Designing a minibinder against large ribosomal subunit protein uL10

The target was large ribosomal subunit protein uL10 from an unclassified member of the Cyanobacteriota.

Target sequence: MVSFQQKKDKYESYVASLKDAKAGVVFDYQGLTVAQFNDLRSQLFAQGARISVVKNTVFKRALAEAQRQELEQLFSGPKAVLFAFEDEVTPVKALKEFLQKAKLGKLNGGYVDKQFLDEAAVKQFSELPSLEELRGKLLGAINSPLSGIVMAINSPARGLVTCLDQIAEQKKAQEGA

Starting binder sequence: PSPEELMRLFMRAMRAIRRGDKELATRLRNETKRKLEENPGMNVFFRVQMRMMLKTLYELIQQ

The predicted pose of the binder on its target:
């Protein structure tokens, strides 16, 4: 049985996480064993992220305090929340891959910065290149012609892809002239 | 500033790194970062990727 003080401590922890995290992702963990969930927690901890199974009533109060009420719609049934404090992308990709390998659960939505992400948007977000993928692509581009950087950054980040394609076309036109 | 403008600044910084001009690369990276931060309404996926690219660029400059 959770005491009143334990509920208050969790509430305050949720509010702090909602204010401090660069991104948050709500996911369905139903069907995961305790061992699987703890394995996921360990992997994400190494990436500067934290996950918690939340009590929806307590968490919704924290959402109101953190001015994140738009997330309330994601909390139908049991949910867990990932908070990313360092790299916004790498832990979300790791979570997606973990759930896919387990063939259980799904990403329900979340937020990045101040912007709400619905289920489709969080899926798209999870497909962005990770920091390590970008580092490798950028190092390769520095050591070779820049044509590779346009292709390497051309992952599902629609806005970035559009900008890179435009720059690449301008560069081809300049070289052809 | 538009996303295209930020990408042009970033690519100039990358070219500066290739030439070994760390001072120019630092100035261009910092200008790109400042302009990104001044435009919180820009597409969020672009903002996240640019922040990650700027972090990587900073690390490359420090080598």
């Amino acid at each position: 049985m959770v005491s009143f003080q334990q509920k208050k401590d969790k509430y305050e922890s949720y509010v702090a996480s909602l204010k401090d995290a660069k991104a948050g992702v709500v996911f369905d963990y139903q069907g995961l064993t305790v061992a699987q969930f703890n394995d996921l927690r360990s992997q994400l901890f190494a990436q500067g992220a934290r996950i918690s199974v939340v009590k929806n009533t307590v968490f919704k109060r924290a959402l109101a305090e953190a001015q994140r009420q738009e997330l309330e719609q994601l909390f139908s049934g049991p949910k867990a929340v990932l908070f990313a404090f360092e790299d916004e992308v790498t832990p979300v990709k790791a979570l997606k891959e973990f759930l896919q390998k387990a063939k259980l659960g799904k990403l329900n939505g979340g937020y990045v910065d101040k912007q709400f992400l619905d289920e489709a948007a969080v899926k798209q977000f999870s497909e962005l290149p990770s920091l390590e993928e970008l580092r490798g692509k950028l190092l390769g581009a520095i050591n070779s012609p820049l044509s590779g950087i346009v292709m390497a950054i051309n992952s599902p980040a629609r806005g970035l892809v559009t900008c890179l394609d435009q720059i690449a076309e301008q560069k081809k036109a300049q070289e052809g002239a | 500033p538009s996303p295209e403008e930020l990408m042009r600044l970033f690519m100039r910084a990358m070219r500066a790194i290739r030439r070994g001009d760390k001072e120019l690369a630092t100035r261009l990276r910092n200008e790109t970062k400042r302009k990104l931060e001044e435009n919180p309404g820009m597409n969020v996926f672009f903002r996240v990727q640019m922040r990650m690219m700027l972090k990587t660029l900073y690390e490359l400059i420090q080598q």

All structures and effects described here were predicted by a structural model and remain unverified by experiment.

The first trial applied R18K/M52F to the starting binder. R18, in the binder's first helix, only grazed target I142, S144 and L146, while M52, in the third helix, lay against target V89, S130, L131 and L134. The pair was predicted to bind much better and became the reference, the best design so far and the basis for further swaps. K18 hydrogen-bonded to the backbone of target S144, and F52 kept the methionine's partners while reaching target D87. Elsewhere, binder Q49 gained a hydrogen bond to the backbone of target P129, though binder R51 lost its salt bridge to target D113. The ring probably filled its site more fully, but this trial could not separate the two swaps.

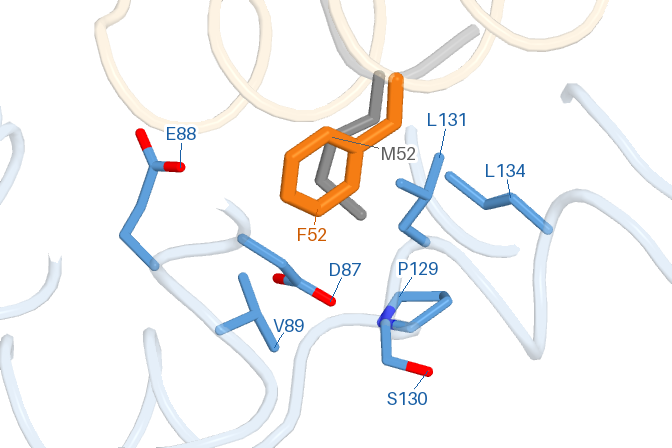
M52F near target D87, V89, L131 and L134, with the old side chain in gray, the new one in orange and target residues in blue. Throughout, dashed lines are the polar contacts of just the one model drawn; the text follows the consensus of the predictions, so the two can differ.

The second trial combined N43K/F52L. N43, in a binder loop, had only marginal contact with target L160, and F52 occupied the site just described. This variant scored below the reference. The binder shifted and K43 met target I167, but L52 retained only target V89 and L131. Lost coverage was a plausible cause, although the loop swap may have contributed.

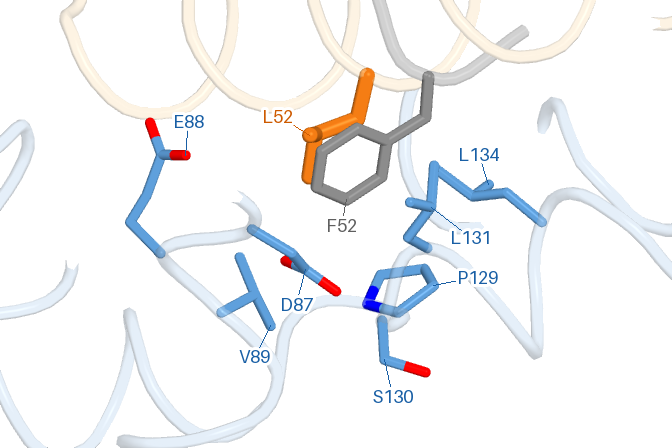
F52L among target D87, V89, S130, L131 and L134.

Next came F46E/L60W, both in the third helix, where F46 had rested on target L160 and L60 on target L139. The combination was predicted to be neutral. In a shifted pose, E46 merely brushed target A157, while W60 spread across target L138, L139 and I142. A loss of hydrophobic contact at one position may have offset a gain at the other, or neither may have mattered much.

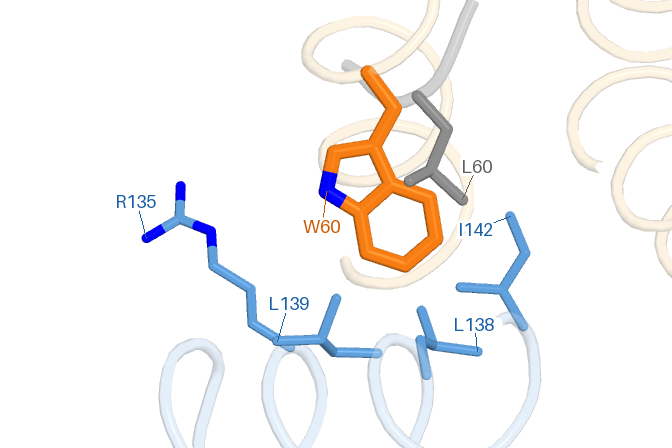
L60W beside target R135, L138, L139 and I142.

F45Y added a hydroxyl to a binder ring that sat against target L117, Q124, F125 and L128. It scored level with the reference. The tyrosine preserved those contacts and hydrogen-bonded to the backbone of target A121, a bond that may only have repaid the cost of taking the hydroxyl out of water.

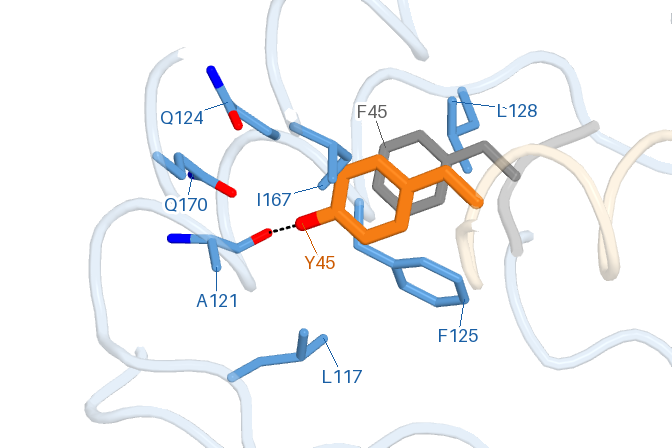
F45Y with target L117, A121, Q124, F125 and L128.

R47K/V48K changed neighbors in the third helix. R47 had formed a salt bridge with target D113, and V48 had nestled against target E88 and F125. The variant was expected to be a far weaker binder, and the model could not place it reliably, so no new contacts could be assigned. Forcing a long, charged lysine against F125 seemed the likelier problem, but replacing arginine could also have disturbed the salt bridge.

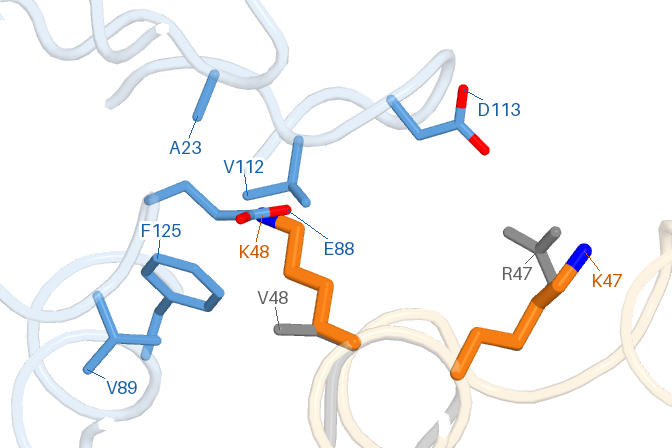
R47K/V48K overlaid on the reference pose, near target E88, V112, D113 and F125.

T56I replaced a small polar residue in the third helix that touched target R135 and L138. The swap was predicted to be beneficial, and this design became the reference. Isoleucine held both contacts and extended to target L131 and L134. It branches at the same carbon as threonine but is larger and lacks the hydroxyl, which probably suited this leucine-rich stretch of target helix.

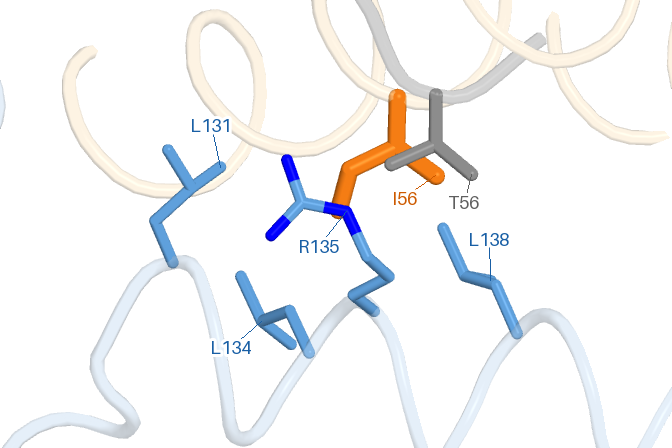
T56I among target L131, L134, R135 and L138.

L60M/Q62N altered the end of the third helix. In the new reference, L60 leaned on target I142, and Q62 had no consistent partner. The calculation showed no real preference. M60 spanned target L138, L139 and I142, while N62 stayed clear of the target. Binder F45 and F46 also picked up target L164 and V161, respectively, so broader contact did not by itself improve the prediction.

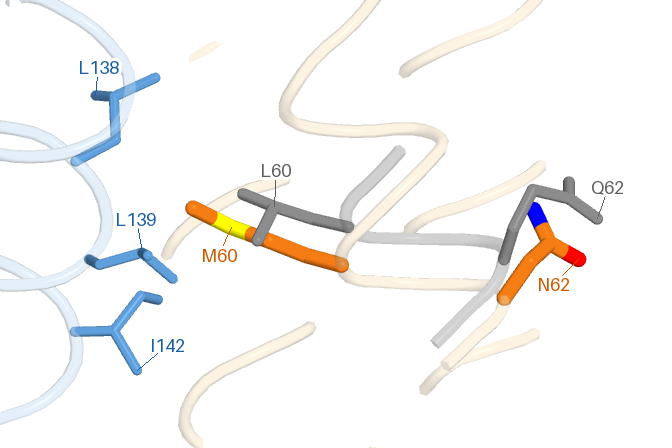
L60M/Q62N, with target L138, L139 and I142.

R15Q removed a charge from the first helix, at a residue with no lasting hold on the target. Predicted binding was essentially unchanged. Q15 just skimmed target K171, suggesting a peripheral position, and new contacts from binder E4 and M7 to target C163 and L164 brought no evident benefit.

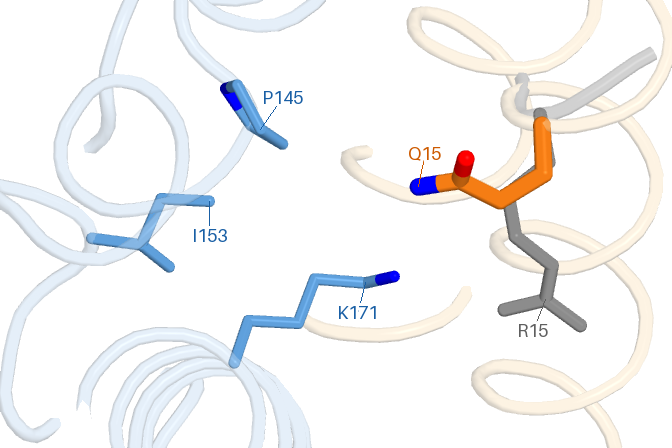
R15Q near target P145, I153 and K171.

L60M was then tried alone, again replacing the leucine that touched target I142. It too was predicted to be neutral. Methionine once more added target L138 and L139, so this position near the helix end appeared to tolerate a longer hydrophobic side chain without rewarding it.

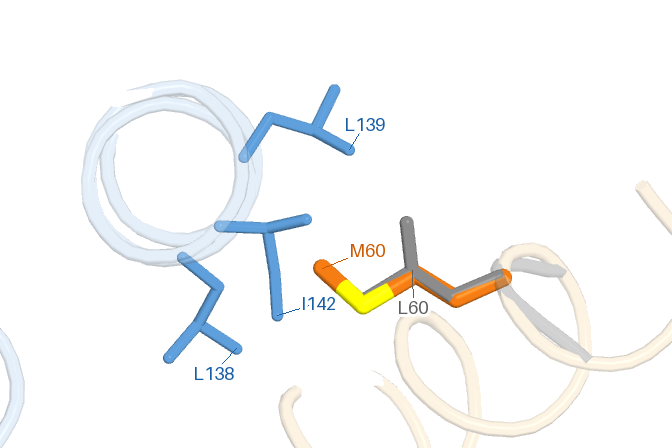
L60M beside target L138, L139 and I142, with the old binder overlaid on the new pose.

N30H fell in the binder's second helix, where the asparagine made no regular contact with the target. The variant scored about the same as the reference. Histidine found no partner either, as would be expected away from the interface.

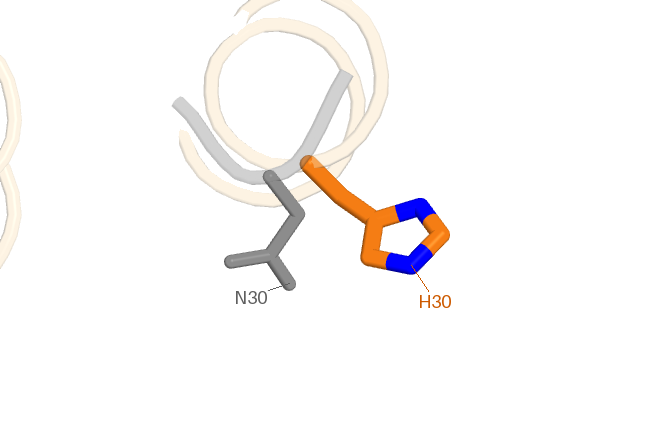
N30H, with no target residue close enough to be drawn.

K55R/Y58L returned to the third helix. K55 had lain along target L131, whereas Y58 had no settled contact. The calculation neither favored nor disfavored the pair. R55 came close to the similarly charged target R135, L58 remained unengaged, and binder L60 gained target L139. Any repulsion was apparently mild or compensated.

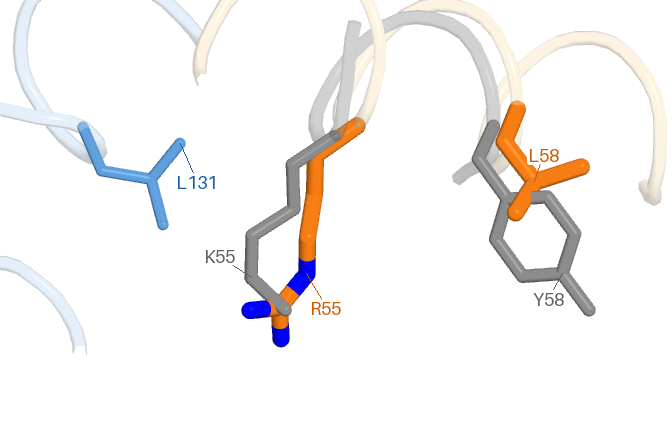
K55R/Y58L, with target L131.

R15I put a branched hydrophobic residue in place of the binder's uninvolved arginine. It was predicted to bind about as well as the reference. I15 made only glancing contact with target I149, probably burying too little surface to matter. Binder M7, M14 and I17 also gained contacts, without a clear effect.

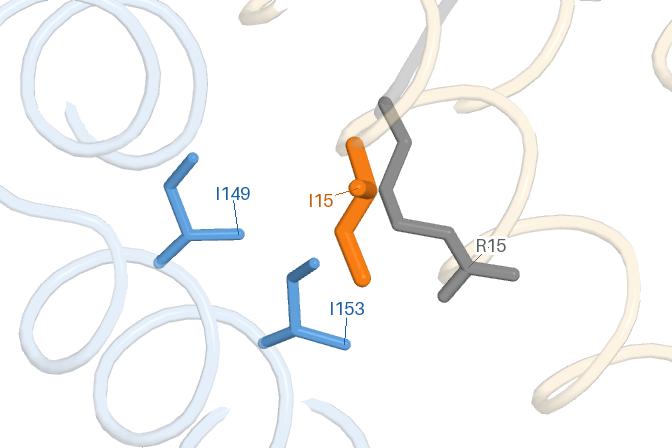
R15I near target I149 and I153.

F52M restored the binder's original methionine where the ring now covered target D87, E88, V89, S130, L131 and L134. This swap was disfavored by the calculation. M52 kept V89, L131 and L134 but lost the loop residues D87, E88 and S130. As a lone swap, it isolated the value of phenylalanine and agreed with the earlier leucine variant: a broad, rigid ring seemed to bridge the target's loops and helices better than either aliphatic side chain.

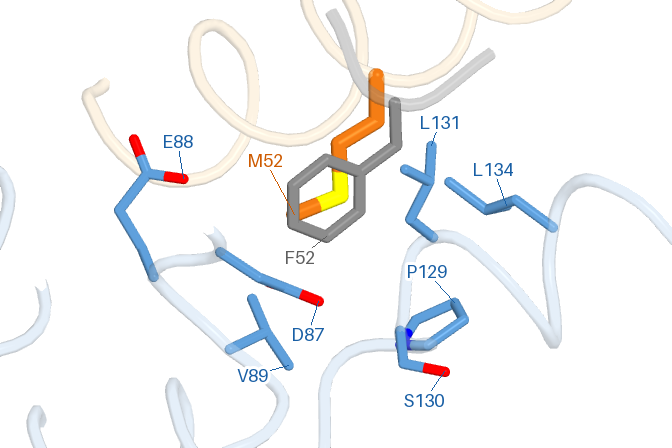
F52M among target D87, E88, V89, S130, L131 and L134.

E59N shortened and neutralized a third-helix residue that formed a salt bridge with target R135. The variant was predicted to bind worse. N59 scarcely reached the arginine, and binder M14 lost contact with target L138. The missing charge pair was the most direct explanation, though charge and length had changed together.

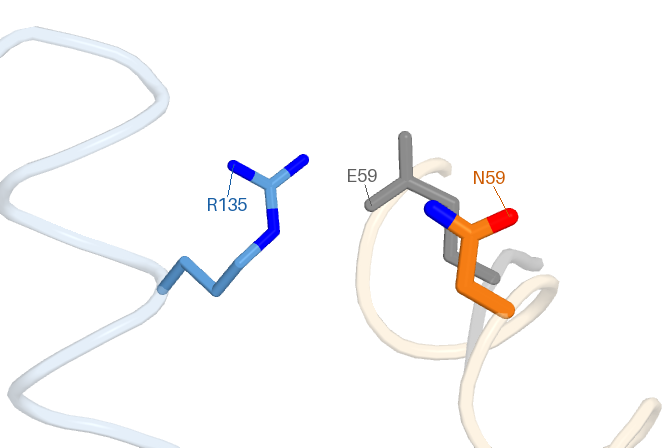
E59N beside target R135.

K55Q replaced the binder lysine lying against target L131 with an uncharged amide. It scored on a par with the reference. Q55 had no persistent target contact, which, together with the arginine variant, suggested that the lysine contributed little.

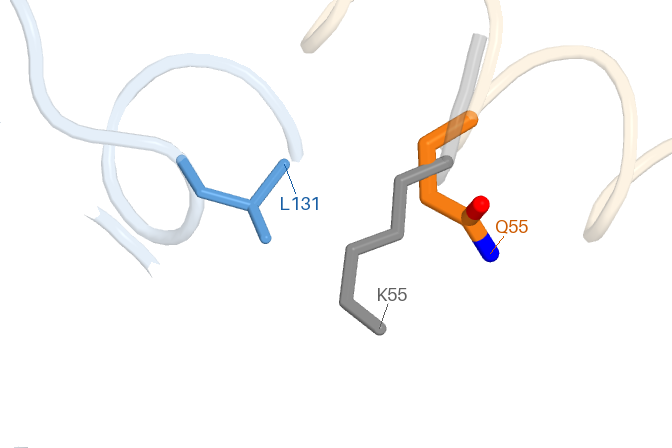
K55Q near target L131.

R15L offered another hydrophobic replacement for the first-helix arginine, which had no stable partner. The predicted effect was neutral. L15 did settle against target I149, and binder I17 met target I142. Since glutamine, isoleucine and leucine all fared like arginine, position 15 probably lay too far toward the rim to influence the result.

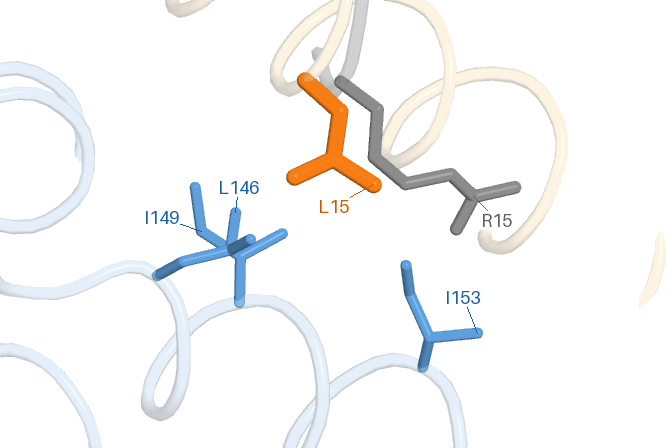
R15L near target L146, I149 and I153.

The best design overall carried R18K/M52F/T56I. It had a confidently modelled interface and was expected to be a much stronger binder than the starting design.

Final binder sequence: PSPEELMRLFMRAMRAIKRGDKELATRLRNETKRKLEENPGMNVFFRVQMRFMLKILYELIQQ

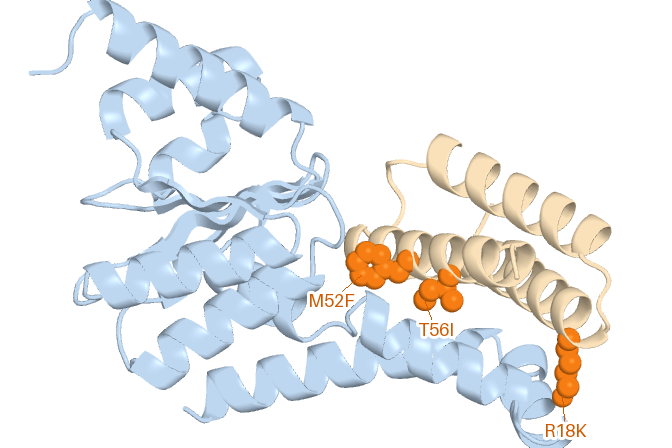
The final complex, with the target in pale blue, the binder in pale orange and side chains that differ from the start as orange spheres.

The predictions favored a binder whose third helix carried most of the interface. The clearest preferences were for phenylalanine at binder position 52, spanning target D87 to V89 and S130, L131 and L134; isoleucine at 56, against target L131, L134, R135 and L138; and glutamate at 59, paired with target R135. Binder position 45 accepted either phenylalanine or tyrosine beside target F125. Binder R47 and V48 appeared worth keeping, respectively, for the salt bridge to target D113 and the contact with target F125, although they were only changed together. From the first helix, F10 and M14 covered target L138, and K18 bonded to the backbone of target S144, but their individual contributions were not isolated.

The calculation disfavored methionine, and probably leucine, at binder position 52, as well as losing the acid at 59 and, most strongly, placing lysines at both 47 and 48. Binder positions 15, 30, 55, 58, 60 and 62 tolerated the swaps tried without predicted gain. Close hydrophobic fit around target L131 and L134 was favored, while extra contacts at the edges made little difference.